# Designing a minibinder against archaeal RNase P component 2

Target, RNase P component 2 from Archaea: MGVKEFRHRYIVFEIDAPRAIERWELIKEFQRRASQMGLDQSDEIRPWLTAFQTNRGILRCSHCDKDKAIELLTSISEVGDDRVKISISTITTSGTIRKAKESL

Starting binder: MTKAEAHRIMDKYFNRAADAELRVEIAEEESPGVSEEEYRRLKAELKGHIREGLRFMNENEKELSDVFIREFENFAKKHL

The predicted pose of the binder on its target:
């Protein structure tokens, strides 16, 4: 038993797309890429979409994986069965969910 | 039921559960924190939404993509 060792980072991101993007469309692409990048080794530390609304969201990750999580997000360029083209960019990162939520 | 309709409905369940998880995460990080009773209520609400989603998913498995099913199941395992 130890003290809580894991620290999280919350990446606030925005999607530029010709239509509203649904969570499941993004999660499908996100899961595929996380596996490709080795970011899915543990459900506890793998990047996780903790909030999503109106083409903005918050991705939670381990503080150690922040740069890789940003790379994962920004690498997604198409989603959905209609293969709509999108562009994801980060707005800010935060050490607390409260501060990240303020940027939604 | 069509695949598109099933995904739209499942997306609603997933969003409800994810929103409940966000409320739990905020409660865990708040200072001062919520009461033990309120924390248990938030966790129970989360589990309720997850169970509702699992029921729909299991009843409509043929209409849902394997990736989406796996993602919701992984989410559920974290909390159930």
């Amino acid at each position: 038993m130890g003290v809580k060792e894991f620290r999280h980072r919350y990446i606030v991101f925005e999607i530029d797309a010709p239509r509203a993007i649904e969570r499941w469309e993004l999660i499908k692409e996100f899961q595929r890429r996380a596996s490709q990048m080795g970011l899915d080794q543990s459900d506890e530390i793998r990047p996780w979409l903790t909030a999503f609304q109106t083409n903005r969201g918050i991705l939670r990750c381990s503080h150690c994986d922040k740069d890789k999580a940003i790379e994962l997000l920004t690498s997604i360029s198409e989603v959905g069965d209609d293969r709509v083209k999108i562009s994801i960019s980060t707005i800010t990162t935060s050490g607390t969910i409260r501060k990240a939520k303020e940027s939604l | 039921m069509t695949k598109a309709e099933a995904h739209r409905i499942m997306d609603k369940y997933f969003n409800r559960a994810a929103d409940a998880e966000l409320r739990v995460e905020i409660a865990e990080e708040e200072s001062p924190g919520v009461s033990e009773e309120e924390y248990r209520r938030l966790k129970a609400e989360l589990k309720g939404h997850i169970r509702e989603g699992l029921r729909f998913m299991n009843e409509n498995e043929k209409e849902l993509s394997d990736v989406f099913i796996r993602e919701f199941e992984n989410f559920a395992k974290k909390h159930l």

All structures and changes in binding described here are a computational model's predictions, not measurements.

## The end of helix 1 and the following loop

The first variant, E29->D + R70->G, ranks worse than the starting binder, which remains the working design. Binder E29, in helix 1, lies against target T96 and I97 and hydrogen-bonds to the I97 backbone, while R70, in helix 3, only grazes target Q31. The variant cannot be placed reliably. Aspartate may be too short for that bond, or glycine may loosen the helix.

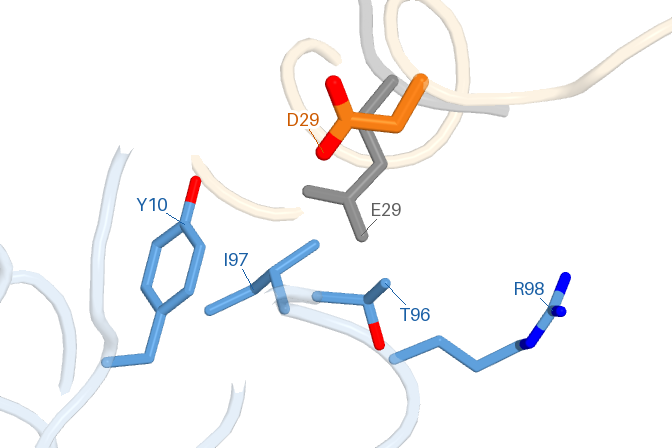
E29->D near target Y10, T96, I97 and R98, with the old side chain gray, the new one orange and target residues blue. Each close-up shows one of several predicted models, with close polar atoms joined by dashes; the discussion ignores those that don't recur across predictions.

With L22->V + E29->G + E30->R + F75->Y, computed binding goes down, and no dependable pose emerges. Binder L22 originally touches target I97, and F75 touches target W48. Glycine removes the E29 side chain, while arginine puts a positive charge where binder E30 paired with target R98. Repulsion is plausible, but no single swap can be blamed.

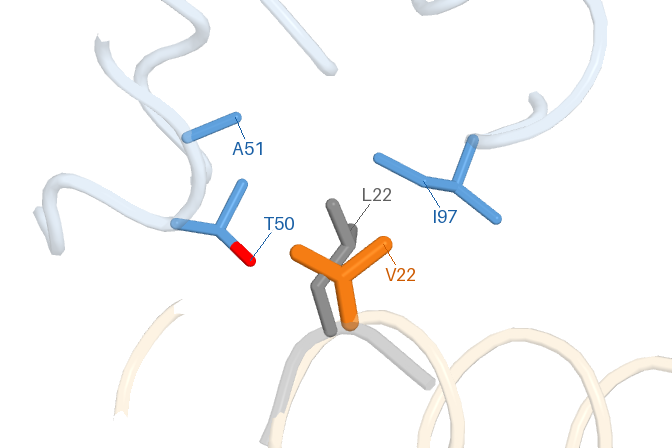
L22->V near target T50, A51 and I97, with the variant laid onto the earlier pose.

I26->T + E30->D ranks about the same and is not kept. At binder position 26, threonine, like isoleucine, only brushes target I97 and K101, and now R98 as well. D30 preserves the salt bridge to R98, suggesting that this loop position can use either acid.

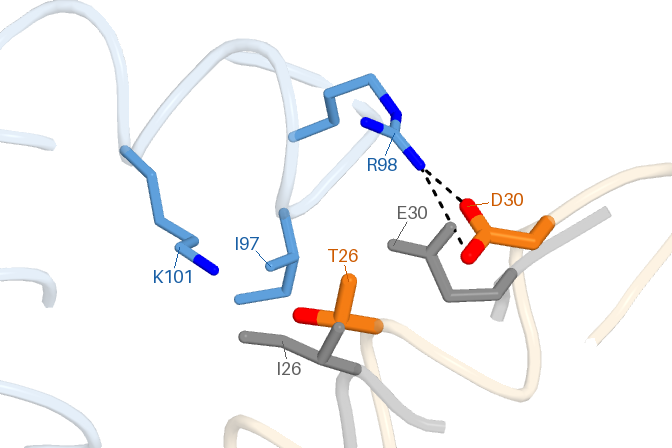
I26->T + E30->D beside target I97, R98 and K101.

The variant D11->V + E21->W + E29->L + E30->Q is predicted to bind more weakly. It removes acids that hydrogen-bond to the target's W24 backbone (D11), W48 (E21) and I97 backbone (E29), along with E30's charge pairing with R98. Its placement is uncertain, and the separate costs are unknown.

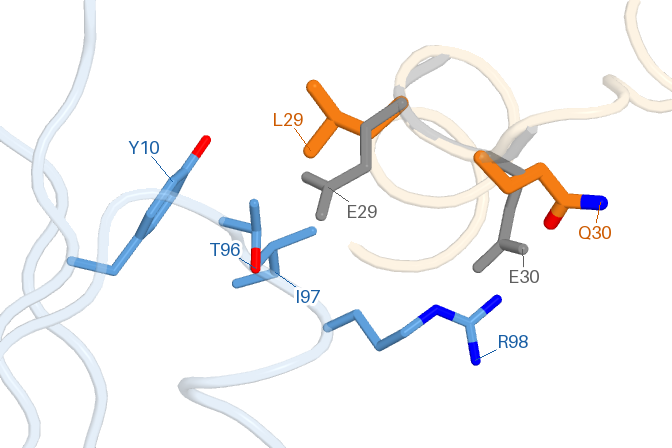
E29->L + E30->Q near target T96, I97 and R98, with the variant laid onto the earlier pose.

## Helix 3

F75->Y alone ranks worse. Binder F75 rests against W48, on a target strand, and tyrosine keeps that ring while adding a hydroxyl. Yet the model finds no convincing arrangement for the complex, and the contacts do not explain why.

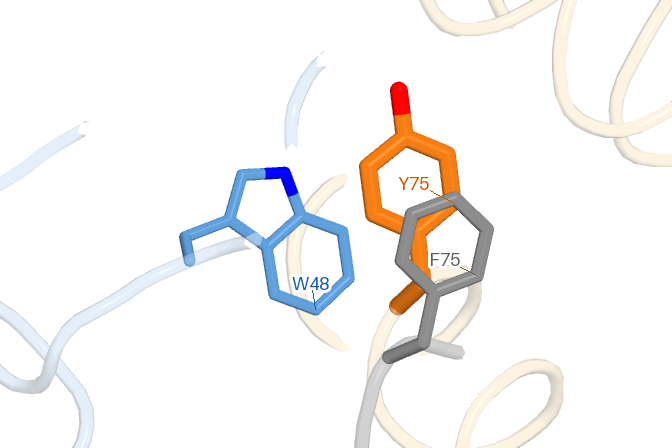
F75->Y beside target W48.

Computed binding also goes down for V67->R + E71->L. Both original binder residues touch Q31 on a target helix, and E71 also meets I27 and forms a salt bridge with R46. Removing an acid and adding a base may be unfavorable near that arginine, though without a trustworthy pose this remains an inference.

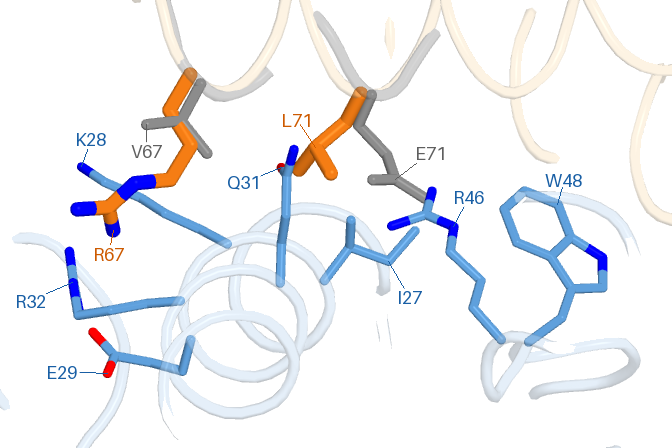
V67->R + E71->L near target I27, Q31 and R46, with the variant laid onto the earlier pose.

## Along helix 1 and the loop before helix 3

D11->G leaves the ranking essentially unchanged, so the working design keeps D11. This binder aspartate touches target W24 and hydrogen-bonds to its backbone, but also sits near the like-charged target E22. Glycine makes no lasting contact, and binder E71 loses its contact with target Q31. Relief from repulsion may offset these losses.

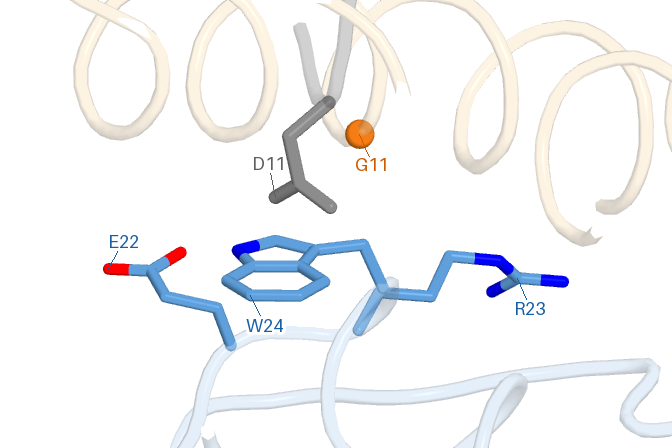
D11->G near target E22, R23 and W24.

A18->R + E21->H + E29->R + V67->I is predicted to bind worse, and its pose is unresolved. Binder A18 sits just within reach of target R23 and T50, so arginine brings bulk and positive charge near another arginine. The variant also replaces the hydrogen-bonding E21 and E29 and enlarges the residue facing target Q31. Any of these could contribute.

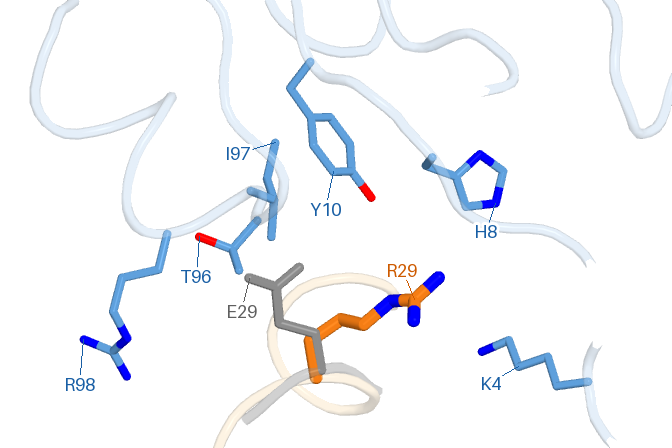
E29->R near target T96, I97 and R98, with the variant laid onto the earlier pose.

For H7->K + S65->D, computed binding goes up, and this becomes the working design. Binder K7 retains histidine's contact with target W24 and adds a salt bridge to target D81. In the binder loop, S65 had no steady partner, whereas D65 pairs with target K28. Both new charges meet their opposites, although their contributions cannot be separated.

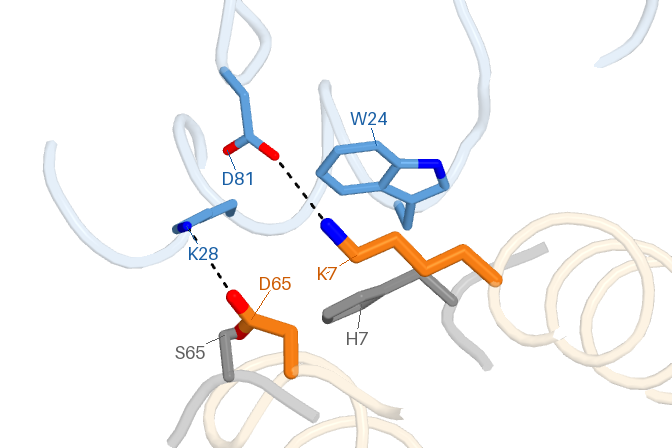
H7->K + S65->D with target W24, K28 and D81.

Adding I26->L gives a variant predicted to bind more tightly, and the swap is carried forward. In the working design, binder I26 contacts only target I97, while leucine reaches R98 and K101 too. Leucine branches farther from the backbone, which probably helps it cover the nonpolar stems of these basic side chains. Binder E71 also gains a hydrogen bond to target Q31.

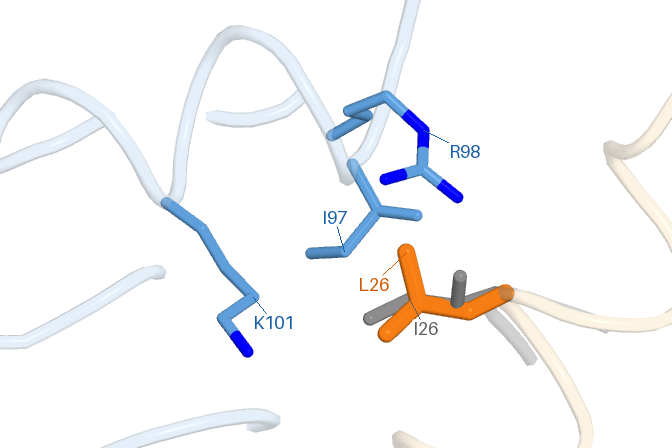
I26->L against target I97, R98 and K101.

## The faces around target W24, W48 and I97

F68->V + F75->P ranks worse than the working design. The new helix 3 residues still touch target W24 and W48, respectively, but offer less surface than aromatic rings, and proline can distort a helix. Binder D11 gains a salt bridge to target R23 but loses its hydrogen bonds to the target backbone, and K7 loses target D81.

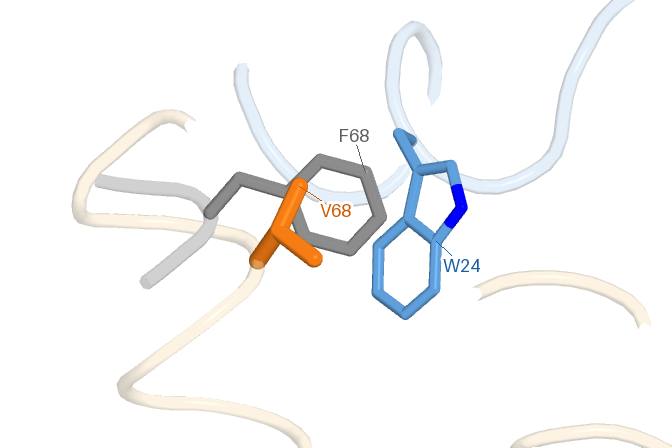
F68->V beside target W24.

With L22->N, the binder is predicted to bind more weakly. Leucine contacts target I97 and K101; asparagine keeps I97, gives up K101 and hydrogen-bonds to T50. Binder K7 and D11 also change partners as in the previous variant. A polar amide seems a poor exchange for a nonpolar side chain here, even with a new hydrogen bond.

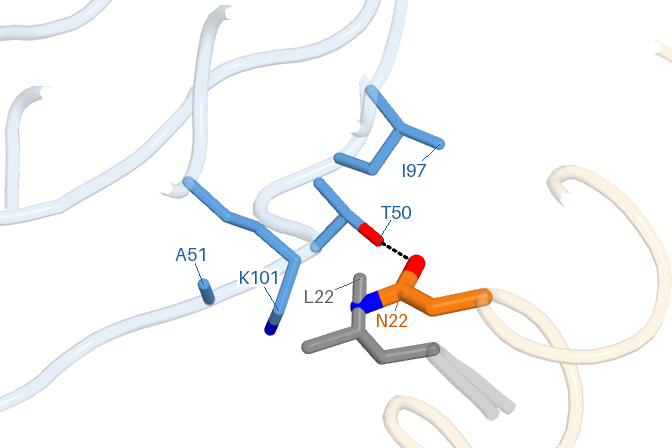
L22->N among target T50, A51, I97 and K101.

K7->H + M10->K + L22->V + F75->Y ranks far better and becomes the working design. Binder H7 keeps target W24 but gives up the D81 bridge, and K10 skims W24 where methionine had no steady contact. V22 and Y75 retain their predecessors' partners. Elsewhere, binder A18 settles against target W48 and T50, and F68 gains I27, while D11 and N15 lose hydrogen bonds to R23 and F14 loses I27.

Closer seating against the target's strands may explain the gain, but no one swap earns the credit. F75->Y ranked worse alone in the starting binder, so its effect may depend on the surrounding sequence.

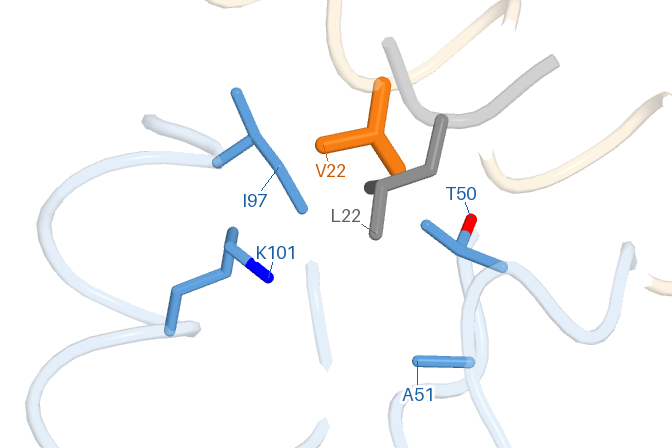
L22->V among target T50, A51, I97 and K101.

Computed binding goes down sharply for A18->L + E25->A + L26->V + F68->Q, which has no reliable docking position. Leucine may crowd the space binder A18 occupies against target W48 and T50. Alanine cannot reproduce E25's hydrogen bond to target Y10 or its salt bridge to R60. Valine shortens the residue facing target I97 and R98, and glutamine replaces the ring lying across W24, I27 and K28.

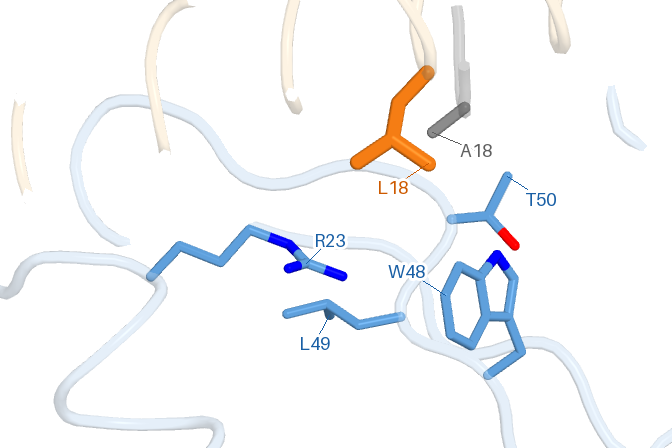
A18->L near target R23, W48, L49 and T50.

## The edge at target I97 and the opposite end of helix 3

V22->R + E29->V is predicted to bind far worse. Arginine brings a long, positive side chain to where binder V22 meets target I97 and K101. Valine cannot make the side-chain hydrogen bonds that E29 directs at the backbone of target I97 and R98. Both are plausible costs, though the model cannot settle on a pose.

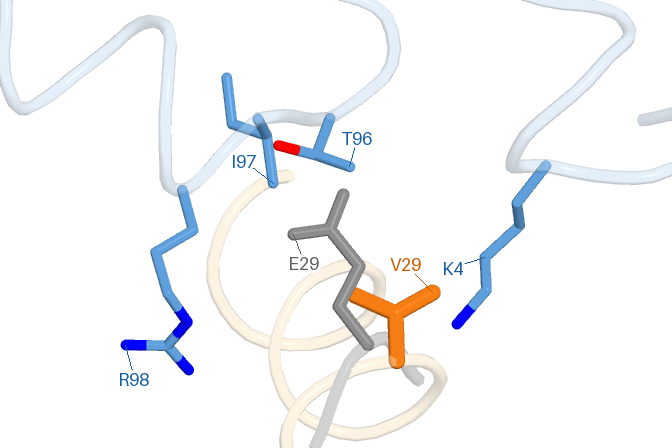
E29->V near target T96, I97 and R98, with the variant laid onto the earlier pose.

D11->N + E29->D + E71->F + K78->L ranks far worse, and the binder shifts on the target. Binder D29 hydrogen-bonds to target Y10 instead of the I97 and R98 backbone, and N11 touches only E22, losing R23 and W24. F71 trades a salt bridge with target R23 for contacts with W24, I27 and Q31, while L78 loses lysine's faint contacts with target residues 44 to 46. The added nonpolar contact apparently cannot replace the polar anchors.

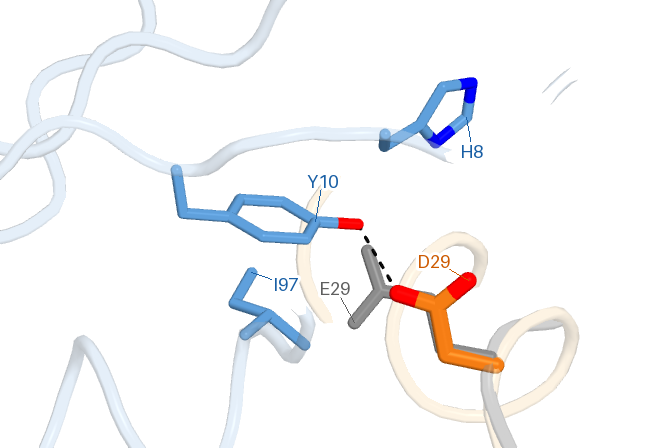
E29->D near target H8, Y10 and I97, with the old binder laid onto the new pose.

Y75->M is predicted to bind much more weakly. Tyrosine lies against target W48, whereas methionine finds no stable partner. Binder F14 also loses W48, A18 loses target T50, and K78 comes near the like-charged target R60. This single swap suggests that a ring at position 75 helps seat the neighboring contacts too.

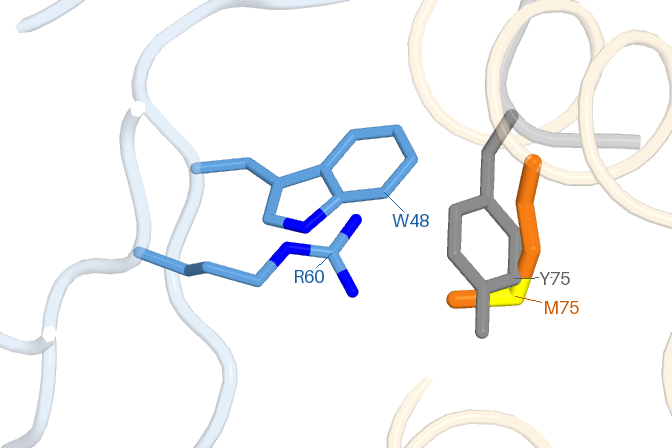
Y75->M near target W48 and R60.

## The whole interface

The best design carries M10->K + L22->V + I26->L + S65->D + F75->Y relative to the start. It ranks far better than the starting binder, and its interface is predicted with confidence.

Final binder: MTKAEAHRIKDKYFNRAADAEVRVELAEEESPGVSEEEYRRLKAELKGHIREGLRFMNENEKELDDVFIREFENYAKKHL

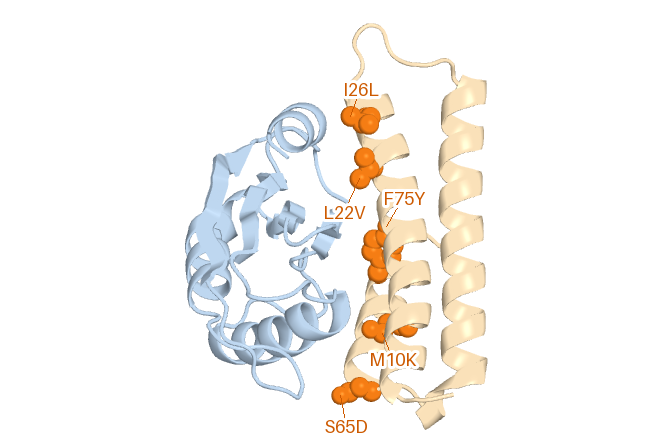
The final complex, with the target pale blue, the binder pale orange and side chains that differ from the start as orange spheres.

The predictions favor nonpolar cover for target W24, W48 and I97. Binder H7 and F68 meet W24, while F14, a small A18 and an aromatic residue at 75 gather around W48. Valine at 22 and leucine at 26 cover I97 and its neighbors. Single swaps give the clearest support for leucine over isoleucine at 26, a nonpolar residue over asparagine at 22, and tyrosine over methionine at 75.

Around these patches, the predictions favor acids facing the target's basic residues: binder E21 and E25 at R60, either acid at position 30 at R98, D65 at K28, and E71 at R23. Binder E29 holds the target backbone at I97 and R98. Every variant replacing it ranks worse, though always with other swaps present. D11 appears more dispensable.

The modelled results argue against stripping these acids, putting arginine at binder positions 18, 22, 29, 30 or 67, or removing the rings from helix 3. Most of those cautions come from combined swaps, so they are firmer as a pattern than at any one position.